Mutating a minibinder against RNA 2',3'-cyclic phosphodiesterase

An arginine on one of the target's strands is the most distinctive residue of this site on RNA 2',3'-cyclic phosphodiesterase. Around it lie more arginines and some exposed phenylalanines, facing an 87-residue helical binder. All structures and outcomes here came from computer prediction, and none was measured in an assay.

Target sequence: MRCFVAVDLAPELRKKVEALQKELAGLNTKLVEPENLHFTLKFLGEVDEDIVNKIRYILKDVAGSHMQFFTEIAGVGVFPNDKFIRVVWLGEGQKDISDNKPSLINLQSIVNEALSGLFNKEKSSSHLTLARVRSQTYREEIIKFLNRHKSINAGTMKVNCIKLKKSVVTSKGPVYEDVDVFELGHDNRRKAC

Starting binder: MEEELIELMVEMMKQAEKENLDEGFYELAKRFAEAWYEKYGDKLRPLPFNPNAKTEEERKKNFDSFMLVVGEDEEFEQKVNKRFDEQ

Folding the sequences together gives this model.
Amino acid sequence: MRCFVAVDLAPELRKKVEALQKELAGLNTKLVEPENLHFTLKFLGEVDEDIVNKIRYILKDVAGSHMQFFTEIAGVGVFPNDKFIRVVWLGEGQKDISDNKPSLINLQSIVNEALSGLFNKEKSSSHLTLARVRSQTYREEIIKFLNRHKSINAGTMKVNCIKLKKSVVTSKGPVYEDVDVFELGHDNRRKAC
Amino acid sequence: MEEELIELMVEMMKQAEKENLDEGFYELAKRFAEAWYEKYGDKLRPLPFNPNAKTEEERKKNFDSFMLVVGEDEEFEQKVNKRFDEQ
């Protein structure tokens, strides 16, 4: 099965993100379905059940050792670049790995390291795909979208779990299924001074 | 084999960026479609390839269709976009 590790878009942000996606509609784009909106932490490729079981143990340990956190969802961009646009994405406010705040990019780095015995390390990148671009016909309109939203803050997202997902291709595009859900740590202690 | 697919897609992207949509572009698309089917045939949906693409518009439609279907494999898409941007 083809698997990846992800954090789904929090439900409280869906309306804001869908409003952004609507501005991209009619620009010869394929919008990502609401149920598929996510931040990928790591691609795992094709894996069998024995490898999936090893991944489960590692991810359970990672999630249990990482406190739940809030992160800002901010910024828009494109891949590969603005002269040839394939993907339009929404970012995280924190762009770099940092020791002073938990973030999706930090969590991605932690997951990447924890799985390095099974999978090659990847450069960290925190983004959520909004739409895929079918052609360059509306490139200038997409650039106007980027300029209009260059300082966007889509809101604060609570990150309370990581998921192991599988991708199943259908005639209507990919369907993502949750293989496992791993809850991040919770402060169970009473507050002390 | 994955490297060949990445190289072919990057080359098609370069030619499309330059608006070079001639018969050579058709041949790149044909080679990509054949290599994609050989590697992924029954695991991913097949590429929508028009073998009778004779006009630049028809050849561009092959490419545009490929870009959408290839995007269903986010890992492959990310590798292609990174390779293209580095050149």

That arginine, R132, initially formed salt bridges with the binder's E74 and E77 in helix 4. Each variant was built on the incumbent, the best design up to that point, and compared with it.

The first variant, M to D at positions 13 and 67, likely lost heavily on binding. These methionines, in helices 1 and 3, had rested against target R86, with M13 also covering target F84. D13 formed a salt bridge with R86, but the binder shifted and its contacts with target F84 at positions 13 and 17 disappeared. The new charges apparently could not replace nonpolar packing.

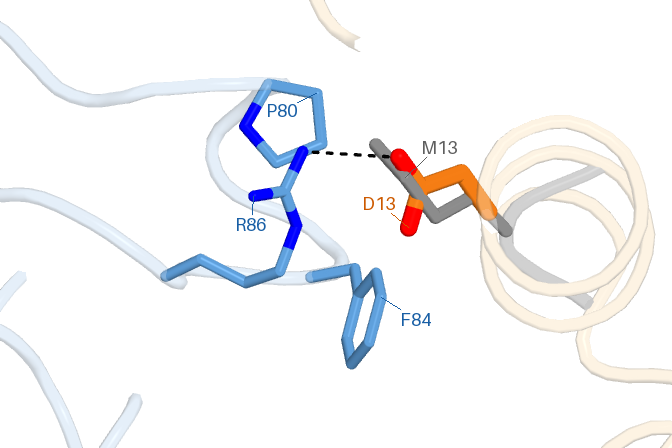
M to D at position 13 near target P80, F84 and R86, with the old binder laid onto the new pose (old side chain gray, new orange, target blue). Here and below, any dashes link polar atoms that lie close in one sampled model; some don't hold up in repeat predictions, and the text doesn't count them.

With E to Q at position 74 and E to Y at position 77, binding was expected to fall sharply. Both salt bridges from these helix 4 acids to R132 were given up, and the binder could no longer be placed reliably.

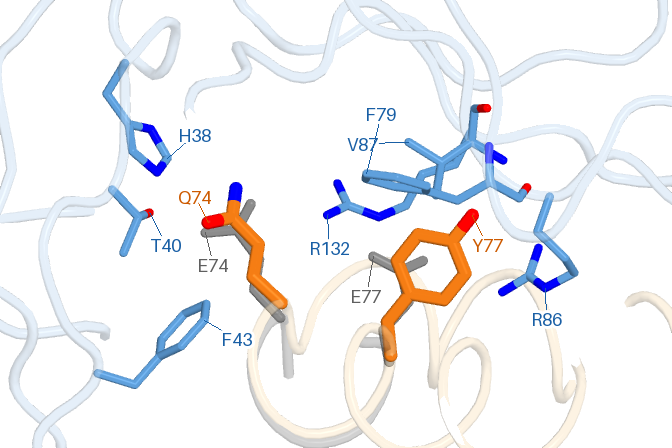
The mutations at 74 and 77 near target H38, F43 and R132, laid onto the earlier pose.

For E to Y at position 77 alone, predicted binding worsened greatly, again without a dependable pose. This mutation was therefore enough by itself. E77 had lain against target V87 and R132, where a bulky neutral ring presumably made a poor substitute.

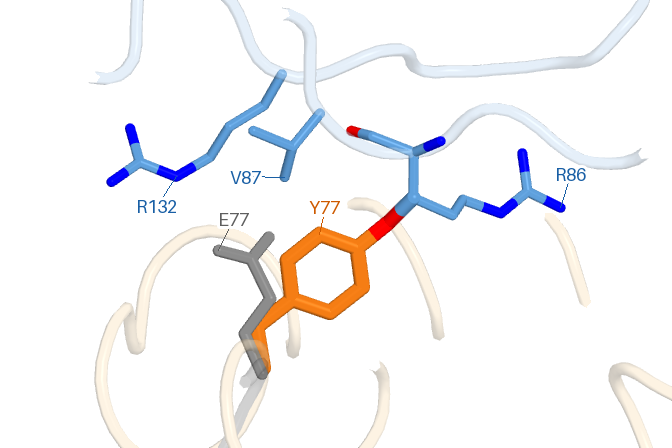
E to Y at position 77 near target R86, V87 and R132.

The model suggested that E to K at position 77 left affinity far lower. No trustworthy pose emerged, plausibly because lysine brought positive charge toward target R86 and R132.

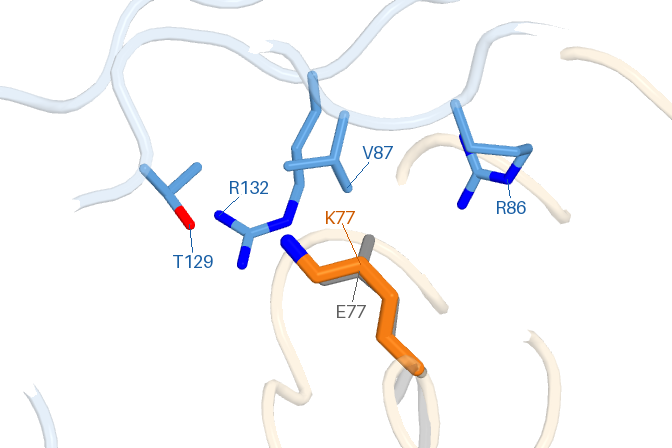
E to K at position 77 near target R86, V87, T129 and R132, laid onto the earlier pose.

The mutation N to I at position 81 boosted predicted affinity and was carried forward. Both side chains sat in helix 4 against target F79 and P80, a nonpolar surface that probably suited isoleucine better than an amide. Binder E75 also gained a hydrogen bond to the backbone of target G45, while E74 lost its salt bridge to R132.

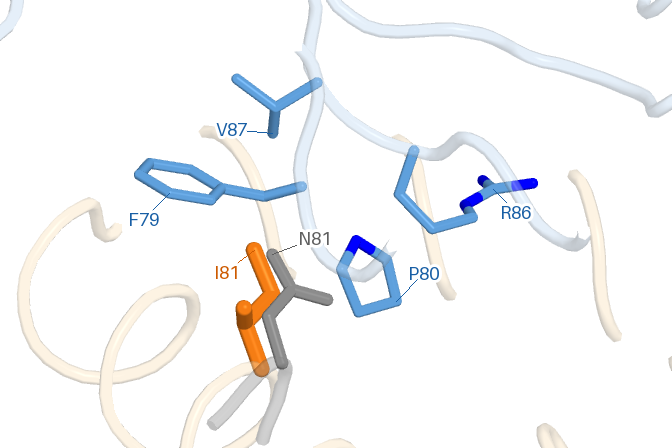
N to I at position 81 near target F79, P80, R86 and V87.

Changing E to N at position 74 disfavored binding in the model. The incumbent's glutamate hydrogen-bonded to target H38 and T40. Asparagine still touched target F43 but bonded to R132 instead, perhaps being too short to reach the original partners.

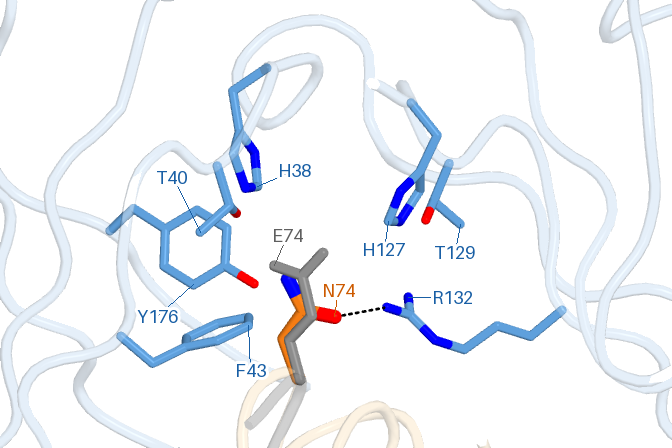
E to N at position 74 near target H38, T40, F43 and R132.

Against the incumbent, D to G at position 64 likely tied on binding and was not kept. This helix 3 aspartate had leaned on target R134 and S135, whereas glycine only grazed R134, so that contact seemed to contribute little.

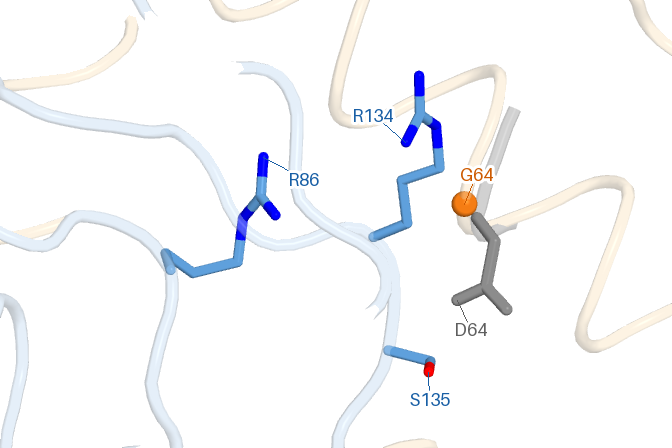
D to G at position 64 near target R86, R134 and S135.

Once M to W at position 67 and E to Y at position 74 were introduced, binding was expected to drop steeply. W67 stayed against target R86. Y74 lay against target H38, F43 and R132 without the hydrogen bonds to H38 and T40, a plausible cost, although the tryptophan may also have mattered.

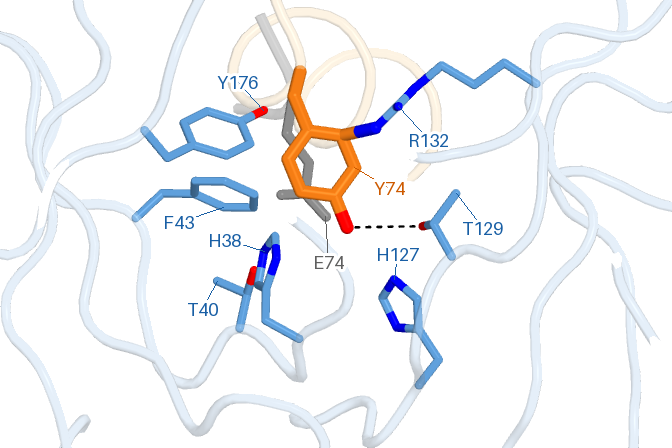
E to Y at position 74 near target H38, T40, F43 and R132.

For M to S at position 1, L to D at position 68 and Q to H at position 78, predicted binding improved, making this the incumbent. Position 1 had no lasting target contact. In helix 3, L68 had only brushed target K30 and R134, while D68 formed a salt bridge with R134. In helix 4, H78 kept the glutamine's contact with target F43, left F79 and hydrogen-bonded to E122. Either new polar interaction could have helped.

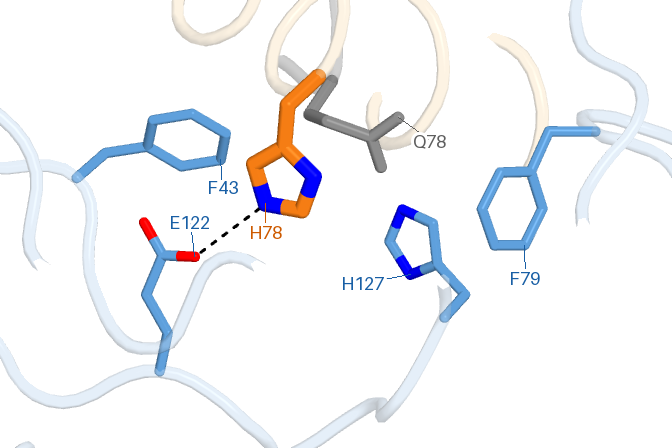
Q to H at position 78 near target F43, F79, E122 and H127.

The model suggested that F to I at position 63 lowered affinity. The helix 3 phenylalanine had rested on target F84, and the smaller isoleucine made no consistent target contact, hinting that a ring was useful here.

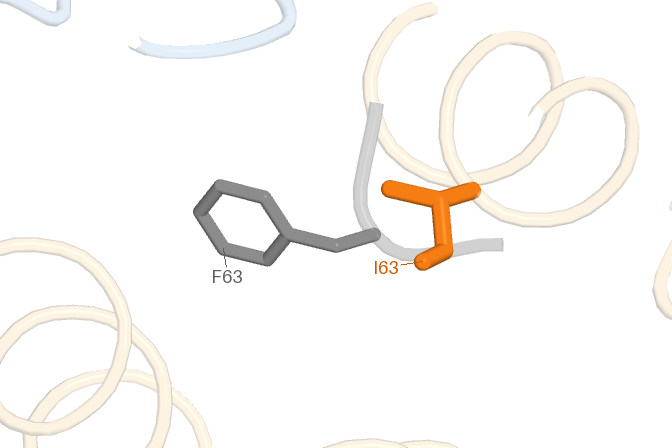
F to I at position 63, with the old binder laid onto the new pose and no target residue close enough to draw.

Together, M to I at position 13 and E to D at positions 72 and 77 severely compromised predicted affinity. I13 still touched target F84. Position 72, in helix 3, traded packing against target V169 and P174 for salt bridges with K30 and R134. D77 kept the glutamate's bridges to R86 and R132, but binder M67 lost its hold on R86. Extra salt bridges apparently did not offset the lost packing.

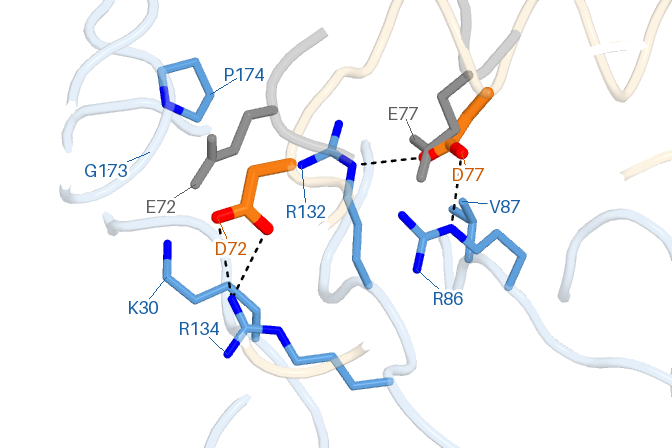
E to D at positions 72 and 77 near target K30, R86, R132, R134 and P174.

Combining R to E at position 45, D to G at position 73 and F to M at position 76 strongly disfavored modelled binding. Loop residue 45 moved from the fringe of target V169 and T170 onto S171, and helix 4 residue 76 lost a faint touch on R2. G73 gave up the salt bridge to target R2 and may have loosened the loop before helix 4, though it was never tried alone.

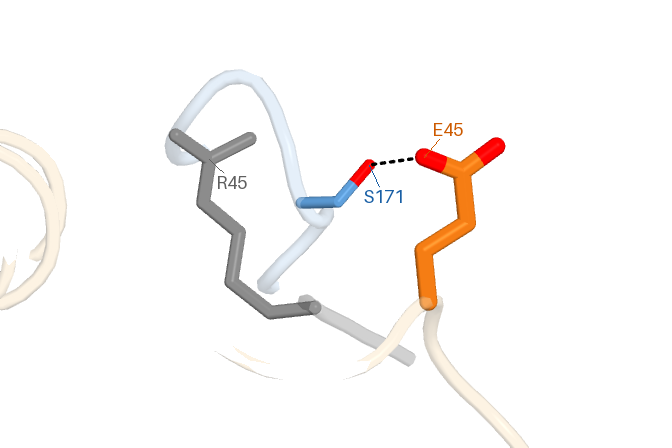
R to E at position 45 near target S171, with the old binder laid onto the new pose.

A variant with D to S at position 73, E to V at position 75 and E to Y at position 77 likely lost by a wide margin, and had no reliable pose. It removed the acids facing target R2, R86 and R132. Since Y77 alone had done similar damage earlier, this said little about the other mutations.

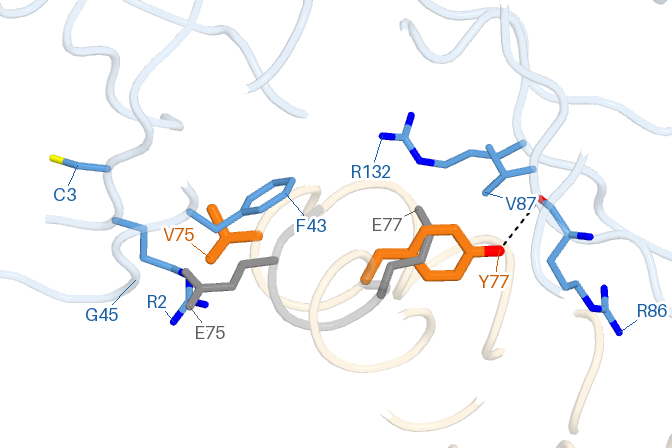
The mutations at 75 and 77 near target R2, F43, G45, R86 and R132.

With E to I at position 77, binding was expected to decrease, though less drastically than with tyrosine or lysine. Isoleucine just reached target V87 and could not bridge R86 and R132. Binder D64 picked up a salt bridge to R86, which may have softened the loss.

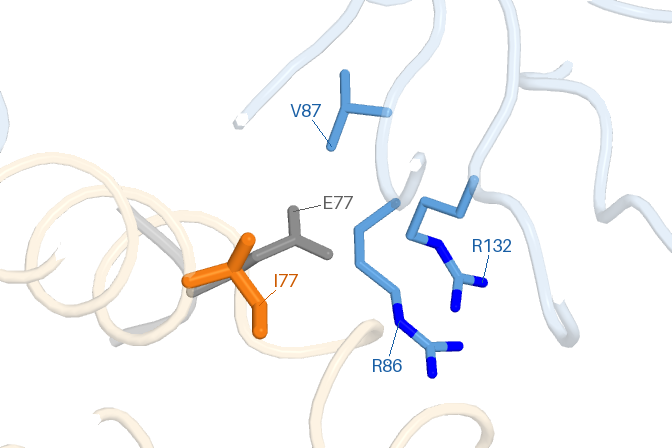
E to I at position 77 near target R86, V87 and R132.

For M to I at position 13, D to E at position 73 and E to D at position 74, predicted binding worsened greatly. I13 and E73 kept their target partners, F84 and R2. D74 reached target R132 and Y176 but let go of H38 and T40. That echoed the asparagine variant and suggested that length mattered, although the mutations were not separated.

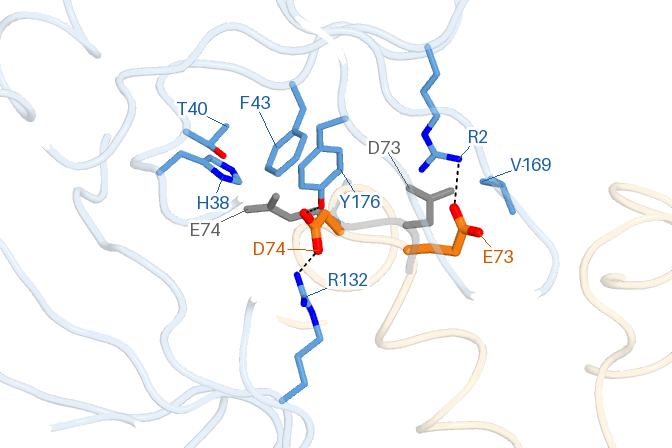
The mutations at 73 and 74 near target R2, H38, T40, R132 and Y176.

The model suggested that F to E at position 63, F to L at position 76 and I to V at position 81 left affinity lower. L76 remained marginal to target R2, and V81 still met F79, P80 and R86. E63 lost the ring's contact with target F84, the clearest local change, though the smaller valine may have contributed.

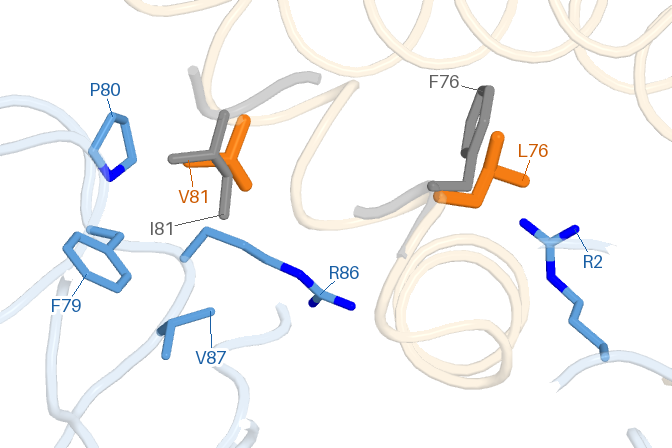
The mutations at 76 and 81 near target R2, F79, P80, R86 and V87.

The pair E to A at position 11 and F to Y at position 63 boosted predicted affinity and became the incumbent. Position 11, in helix 1, had no persistent target contact either way. Y63 only skimmed target F84 and R134, while binder H78 lost its bond to E122 and binder D85 regained one to target N81. These contacts did not clearly explain the gain.

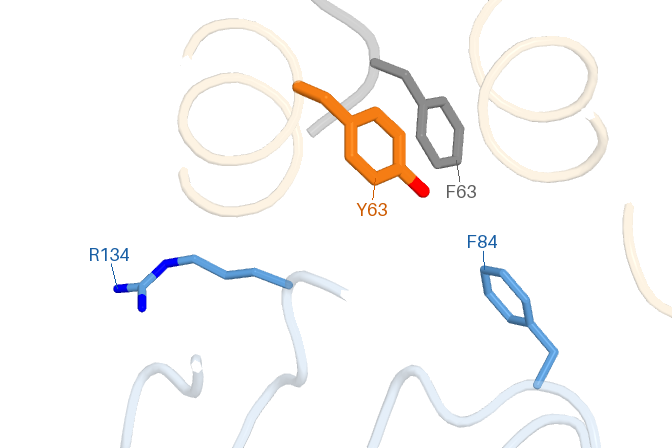
F to Y at position 63 near target F84 and R134.

That design was the overall best, carrying S1, A11, Y63, D68, H78 and I81. Its interface was modelled with confidence, and its predicted binding was far better than the starting binder's.

Final binder: SEEELIELMVAMMKQAEKENLDEGFYELAKRFAEAWYEKYGDKLRPLPFNPNAKTEEERKKNYDSFMDVVGEDEEFEHKVIKRFDEQ

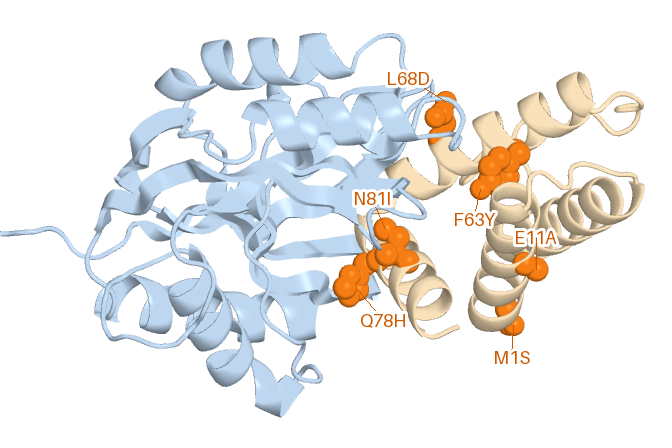
The final complex, with the target pale blue, the binder pale orange and the changed side chains as orange spheres.

For this target, the predictions favored glutamate at binder position 77, between target R86 and R132, and at 74, reaching H38 and T40. They also favored isoleucine at 81 against target F79 and P80, and an aromatic residue at 63. With evidence only from combined mutations, they supported acids at 73 and 75 toward target R2 and at 68 toward R134, and methionines at 13 and 67 against target F84 and R86. Position 64 tolerated glycine. The changes to avoid were neutral or positive residues at 77, shorter side chains at 74, and trading nonpolar packing for extra salt bridges.